# Mutating a nanobody against Nitrincola topoisomerase II

An arginine, set in a β-strand just after an isoleucine and a valine, is the most distinctive residue of this site on Nitrincola topoisomerase II. The sequence may represent just one domain of the protein. The binder was a 122-residue nanobody, and each step mutated the best design so far, here called the template. All structures, and every verdict on binding, came from computation rather than measurement.

Target: MHYVIIDLAISRDEYMKYYRGQAVQISSRARDGRIVRLPASVMRQFITLSGLRGSFAVYYDEHGRLQQIDRLS

Starting nanobody: QVQLQESGGGSVQAGGSLKLSCAASGRTSSINYMGWFRQAPGQDREFVATISRGGSTYYADSVKGRFTISRDNAKNTGYLQMNSLKPEDTAVYYCAADVSSDDSVIVDYDYWGQGTQVTVSS

Predicted complex (target, then binder):
């Protein structure tokens, strides 16, 4: 099981654009410099009135497929 | 299966501009992200910018506002417009291509060019 850490600070208004528009992916640069791309739906559980904010561990298998996301902070 | 060739490097005075190109050949339909990295002597290779097939862009903080990445999918060529160059931008610039599937949450650069030297003098 592999993982990367991403730090997100997406306002609530910005996050809602993913659901109003055609794009369904959130993309972010991980701490190790690689680009992480996630279906916006998998981050829904972490949304607050402040938007999508925090540090997250994104776990993936040897084929790069998402396994689990944990909020770290 | 994918070959990348950089061009457009050279020497320029501080404040000047250069435009790098990255020509891709082979199984180019599999390329999702095209990215640029750089490495100065004695330093680790550093991310500069990347662009997806759909046009989404990401930049390192050190180049935001000065560098613009673009690509021409019909020509299988990526570009890096570098403006307001500083001596700190001196490095070998590498083009890289990600061929991971849409199911992958990680952009991994599977293919790399040989690099092109950019030198910015004060």

Numbering runs sequentially along each chain and follows no antibody scheme. The starting nanobody, which served as the first template, could not be placed reliably on the target.

## Step 1: Val105Pro

The Val105Pro variant, altered in CDR3, was predicted to perform worse than the template. Proline restricts the backbone and removes its amide hydrogen, but neither design had a dependable pose in which to trace the effect.

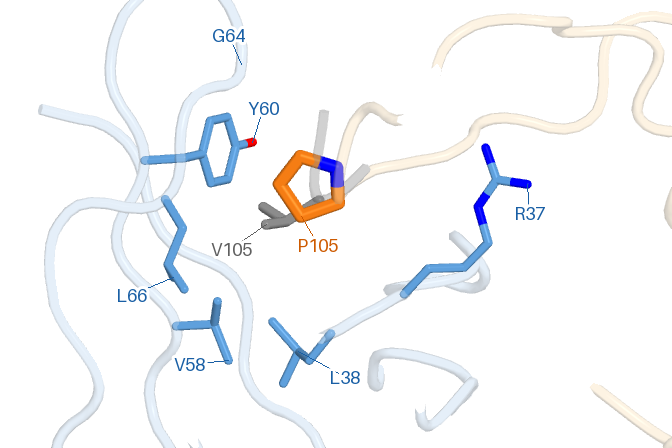
Val105Pro near target Arg37, Tyr60 and Leu66, with the old side chain gray, the new one orange and target residues blue, as in all close-ups. Here and below, any dashes link polar atoms that lie close in one sampled model; the discussion ignores those that don't recur across predictions.

## Step 2: Tyr33Phe, Asp102Ser and Val105Pro

Tyr33Phe in CDR1, with Asp102Ser and Val105Pro in CDR3, came out as affinity-reducing in the prediction. The placement remained uncertain, and the loss could not be assigned to any one mutation.

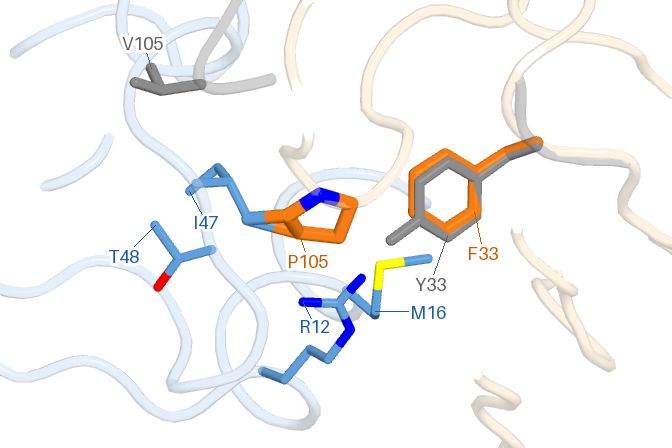
Val105Pro and Tyr33Phe with target Arg12, Met16, Ile47 and Thr48, the old binder laid onto the new pose.

## Step 3: Val105Phe

Relative to the template, Val105Phe seemed to disfavor formation of the modelled complex. The side chain stayed hydrophobic and grew much larger, but no trustworthy contacts emerged to explain the result.

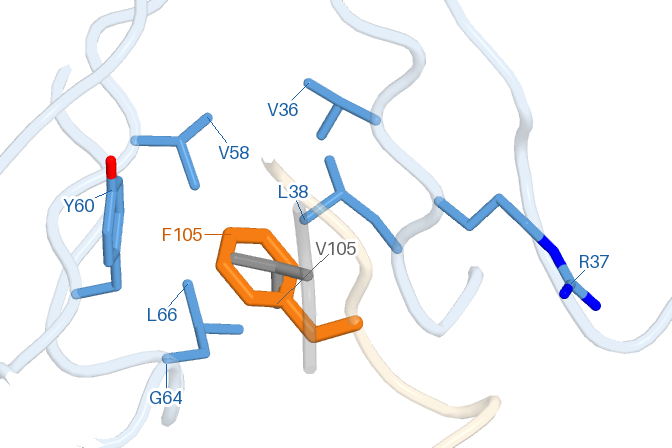
Val105Phe with target Val36, Leu38, Val58, Tyr60 and Leu66.

## Step 4: Tyr58Gln, Ser104Thr and Val105Asp

Tyr58Gln in CDR2, with Ser104Thr and Val105Asp in CDR3, was predicted to leave the nanobody a poorer binder. The set removed an aromatic ring and added a charge; with the pose still unresolved, their effects could not be separated.

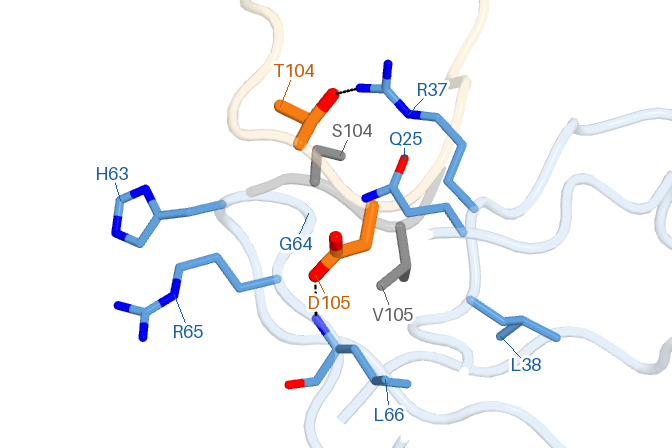
Val105Asp and Ser104Thr with target Arg37, Gly64, Arg65 and Leu66.

## Step 5: Val105Thr

Carrying Val105Thr, the nanobody was impaired in predicted binding. Threonine keeps valine's shape while swapping a methyl for a hydroxyl, so polarity may have been the cost, though there was no reliable interface to confirm it. The starting sequence remained the template.

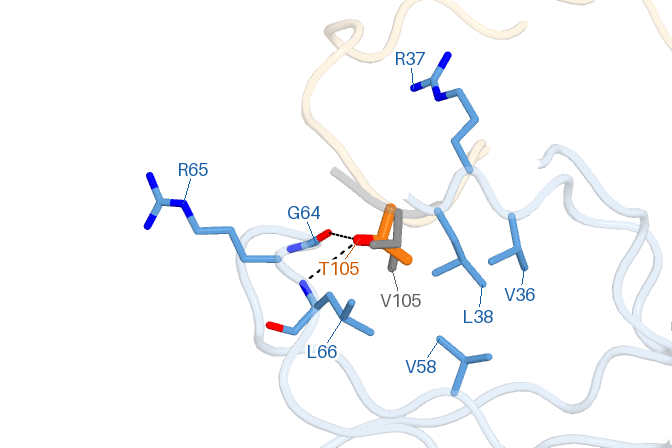
Val105Thr with target Val36, Leu38, Val58 and Leu66.

## Step 6: Tyr33Phe

The Tyr33Phe variant was predicted to perform far better than the template, and replaced it. The nanobody now took up a well-defined position, with Phe33 resting against target Ile35. A ring without a hydroxyl probably suited that nonpolar neighbor better. The same mutation had been present in step 2, where its companions apparently masked the benefit.

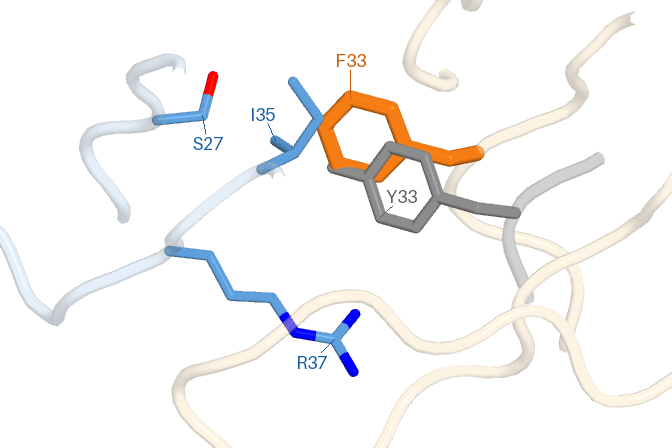
Tyr33Phe with target Ser27, Ile35 and Arg37.

## Step 7: Val105Pro

On the new template, Val105Pro was computed to be strongly affinity-reducing. Val105 had made main-chain hydrogen bonds with target Arg37 and Gly64 while its side chain lay against target Leu38, Tyr60 and Leu66. With proline, the pose became unreliable.

Proline cannot donate a backbone hydrogen bond, which probably mattered. Since phenylalanine and threonine had also fared worse on the starting sequence, the position seemed to need a compact, nonpolar side chain as well.

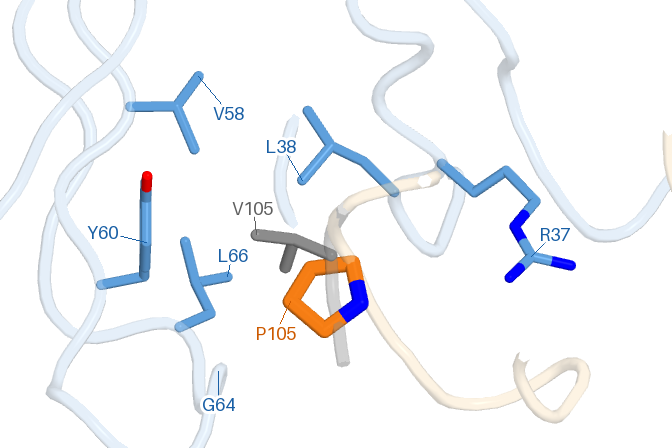
Val105Pro with target Arg37, Leu38, Tyr60, Gly64 and Leu66.

## Step 8: Thr50Phe

Thr50Phe, in CDR2, seemed to strongly disfavor the modelled complex. Thr50 had sat against target Ile35, and the variant had no credible placement. Phe33 already touched that isoleucine, so there may have been no room for another ring.

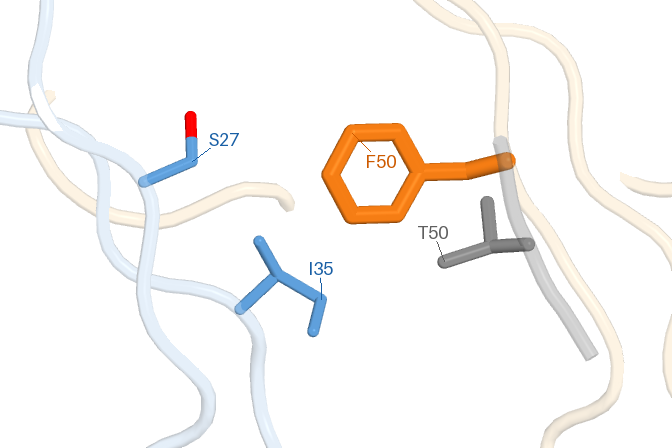
Thr50Phe with target Ser27 and Ile35.

## Step 9: Ser100Arg

Ser100Arg, in CDR3, was predicted to make a much poorer binder than the template. Ser100 had only grazed target Arg37, yet the variant lost its defined pose. Repulsion between the arginines was conceivable, but so marginal a contact did not establish a cause.

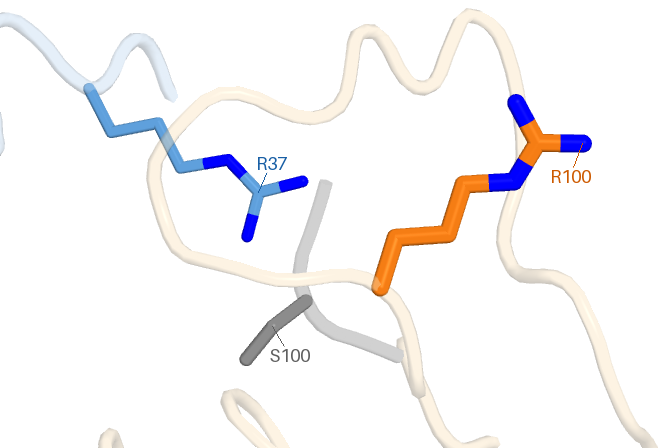
Ser100Arg with target Arg37, the variant laid onto the earlier design's pose.

## Step 10: Ser100Arg, Asp102Ser and Ser104Tyr

Carrying Ser100Arg, Asp102Ser and Ser104Tyr, all in CDR3, the nanobody was greatly improved in predicted binding and became the template. Tyr104 kept the serine's backbone hydrogen bond to target Arg37, and also lay against target Arg65 and hydrogen-bonded to it. Ser102 met target Pro39, whereas the aspartate had had no steady partner. Arg100 still only brushed target Arg37.

Elsewhere, binder Asn32 gained a hydrogen bond to target Gln25, and binder Asp103 a main-chain bond with target Leu66. Binder Val105 traded target Leu38 for Val36, while binder Phe47 and Thr50 left target Arg29 and Ile35, respectively.

The new contacts at 102 and 104 plausibly contributed, but neither mutation was tested alone. Arg100, unfavorable by itself, was at least tolerated here, so simple repulsion could not be the whole account of step 9.

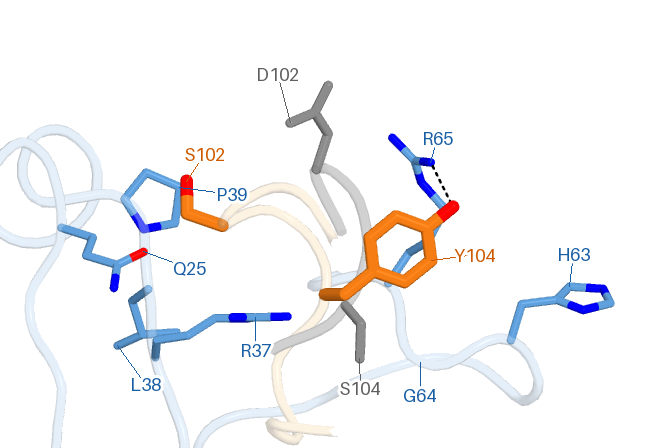
Ser104Tyr and Asp102Ser with target Arg37, Pro39 and Arg65.

## Step 11: Val105Pro

In this background, the Val105Pro variant was predicted to perform far worse than the template. Val105 had nestled among target Val36, Val58, Tyr60 and Leu66, its main chain still bonded to target Arg37 and Gly64. Proline again left no dependable pose, consistent with a need for both valine's backbone and its fit.

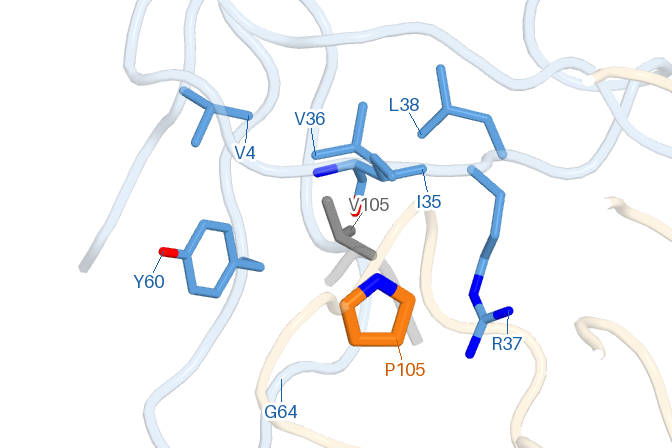
Val105Pro with target Val36, Arg37, Tyr60 and Gly64, the variant laid onto the earlier design's pose.

## Step 12: Tyr104Trp

The prediction marked Tyr104Trp as strongly affinity-reducing. Tryptophan preserved the backbone bond to target Arg37 but lay against target His63 and Gly64, giving up both the packing and the hydrogen bond with target Arg65.

Binder Ser102, Asp103 and Val107 also lost contacts with target Pro39, Leu66 and Val36, respectively. New ones, from binder Phe47 to target Arg29 and binder Ile106 to target Val4, apparently did not compensate. Aromatic character alone seemed insufficient at 104.

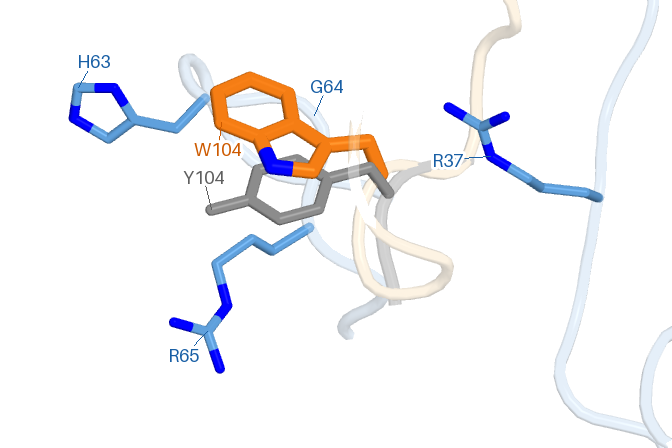
Tyr104Trp with target Arg37, His63, Gly64 and Arg65.

## Step 13: Asp98Tyr

Relative to the template, Asp98Tyr in CDR3 seemed to weigh heavily against the modelled complex. Asp98 had formed a salt bridge with target Arg37, and the variant could not be placed with confidence. A neutral ring cannot supply that countercharge, and its bulk may have added to the cost.

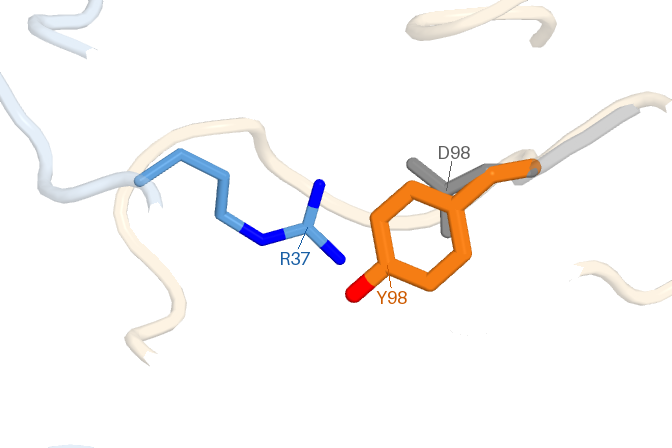
Asp98Tyr with target Arg37, the variant laid onto the earlier design's pose.

## Step 14: Ser101Thr, Ile106Val and Val107Pro

Together, the CDR3 mutations Ser101Thr, Ile106Val and Val107Pro were predicted to give a far poorer binder. Ser101 had scarcely reached target Arg37, while Ile106 had leaned on target Arg34 and Tyr60. Val107 had paired its main chain with target Ile35 and packed along the target strand from Ile35 to Arg37.

No reliable pose survived. A proline interrupting that pairing was the likeliest culprit, although no variant isolated it.

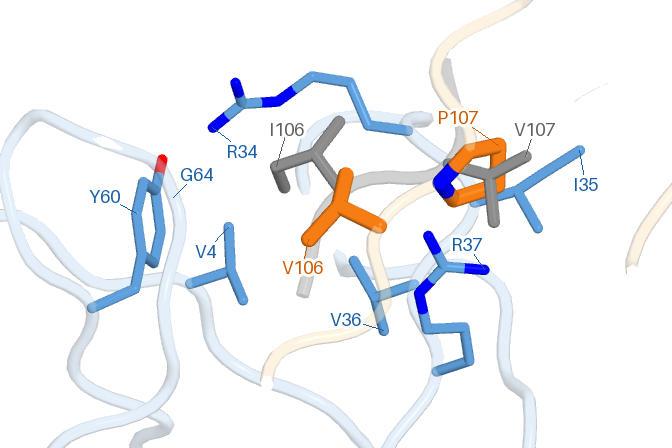
Ile106Val and Val107Pro with target Arg34, Ile35, Val36 and Tyr60, the variant laid onto the earlier design's pose.

## Step 15: Tyr58Thr

Carrying Tyr58Thr, the nanobody was severely impaired in predicted binding. Tyr58 had hydrogen-bonded to the target's Ser27 side chain and the backbone of Ser27 and Ser28, while covering both serines and target Ile35. Threonine made only glancing contact with target Ser27, presumably because it lacked the ring's reach and surface.

Binder Phe33 also shifted from target Ile35 to Gln25, binder Tyr59 lost its backbone bond to target Arg29, and binder Ser102 left target Pro39.

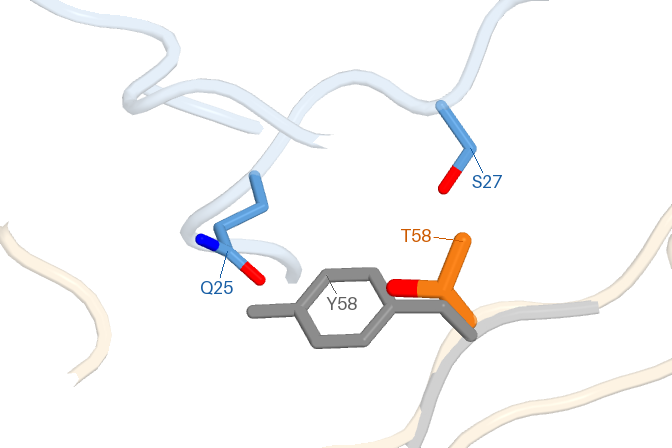
Tyr58Thr with target Gln25 and Ser27, the old binder laid onto the new pose.

## Step 16: Asp108Lys

The Asp108Lys variant, altered in CDR3, was predicted to perform better than the template and was carried forward. Neither the aspartate nor the lysine touched the target consistently, so the contacts did not explain the gain. An effect on the loop's own conformation was one possibility.

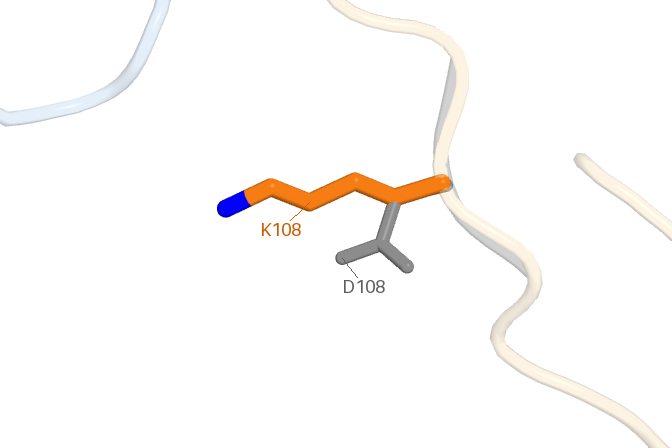
Asp108Lys, with no target residue close enough to be drawn.

## Step 17: Tyr104Asn

Tyr104Asn was computed to be strongly affinity-reducing. Asparagine held the backbone bond to target Arg37 but lost tyrosine's packing against target Gly64 and Arg65 and its hydrogen bond to the latter. Binder Phe33 slipped off target Arg37, while binder Phe47 and Ile106 picked up target Arg29 and Val4, as in step 12.

Serine, tryptophan and asparagine had all kept the backbone bond, so tyrosine's advantage probably lay in engaging target Arg65.

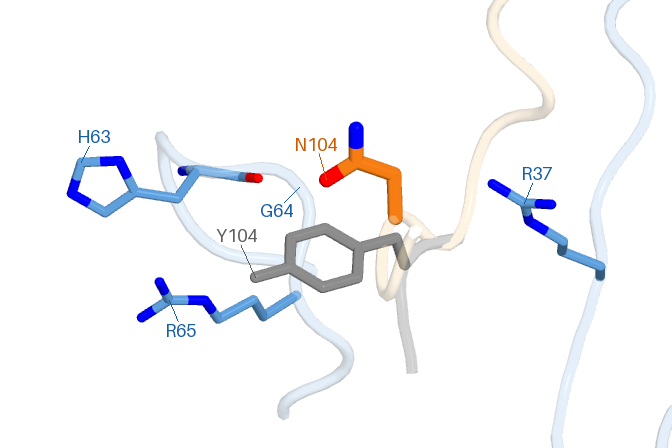
Tyr104Asn with target Arg37, His63, Gly64 and Arg65.

## Step 18: Phe33Glu

Relative to the template, Phe33Glu seemed to disfavor the modelled complex. Phe33 had rested on target Ile35 and Arg37; glutamate merely skimmed target Ser27 and Arg37, forming no salt bridge.

Binder Asn32 lost its hydrogen bond to target Gln25, and binder Tyr58 its bonds to target Ser27. In exchange, binder Phe47 reached target Arg29 and Ile35, and binder Ser56 bonded to the backbone of target Gln25. Taken with step 6, this suggested a preference for a nonpolar ring at 33.

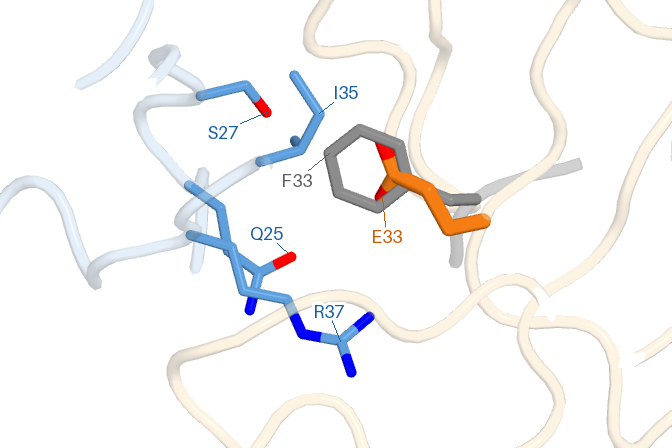
Phe33Glu with target Gln25, Ser27, Ile35 and Arg37.

## The final design

The best design was the template from step 16, carrying Tyr33Phe, Ser100Arg, Asp102Ser, Ser104Tyr and Asp108Lys. It was predicted to bind far better than the starting nanobody, through a confidently modelled interface.

Final nanobody: QVQLQESGGGSVQAGGSLKLSCAASGRTSSINFMGWFRQAPGQDREFVATISRGGSTYYADSVKGRFTISRDNAKNTGYLQMNSLKPEDTAVYYCAADVRSSDYVIVKYDYWGQGTQVTVSS

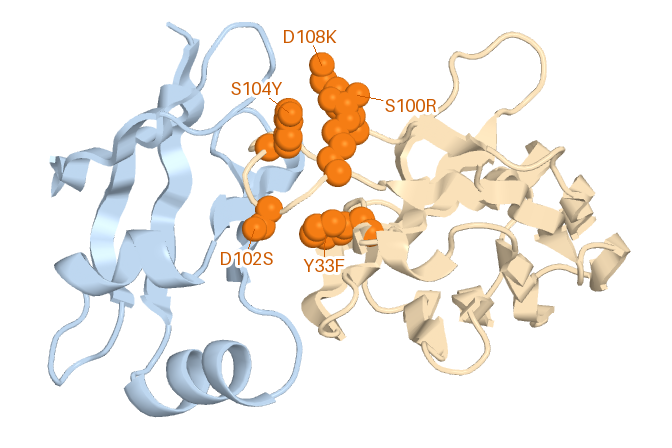
The final complex, with the target pale blue, the binder pale orange and side chains that differ from the start as orange spheres.

## What this target wants from a binder

The predictions favored a CDR3 that paired its backbone with the target: binder Val107 with target Ile35, Val105 with target Arg37 and Gly64, and Asp103 with target Leu66. Position 105 called for a compact hydrophobic side chain among target Val36, Val58, Tyr60 and Leu66, with binder Ile106 and Val107 extending the packing.

Two target arginines had specific partners. Target Arg37 formed a salt bridge with binder Asp98, while target Arg65 formed one with binder Asp103 and was best met by tyrosine at 104. Outside CDR3, the models preferred phenylalanine at 33 against target Ile35, and tyrosine at 58 to span target Ser27 and Ser28. Lysine at 108 was favored for reasons the contacts left open.

The predictions argued against proline in the paired stretch of CDR3, a bulky ring at 50, loss of the acid at 98, a short side chain at 58, polar groups at 33 or 105, and tryptophan or asparagine at 104. Arginine at 100 was acceptable only alongside the mutations at 102 and 104.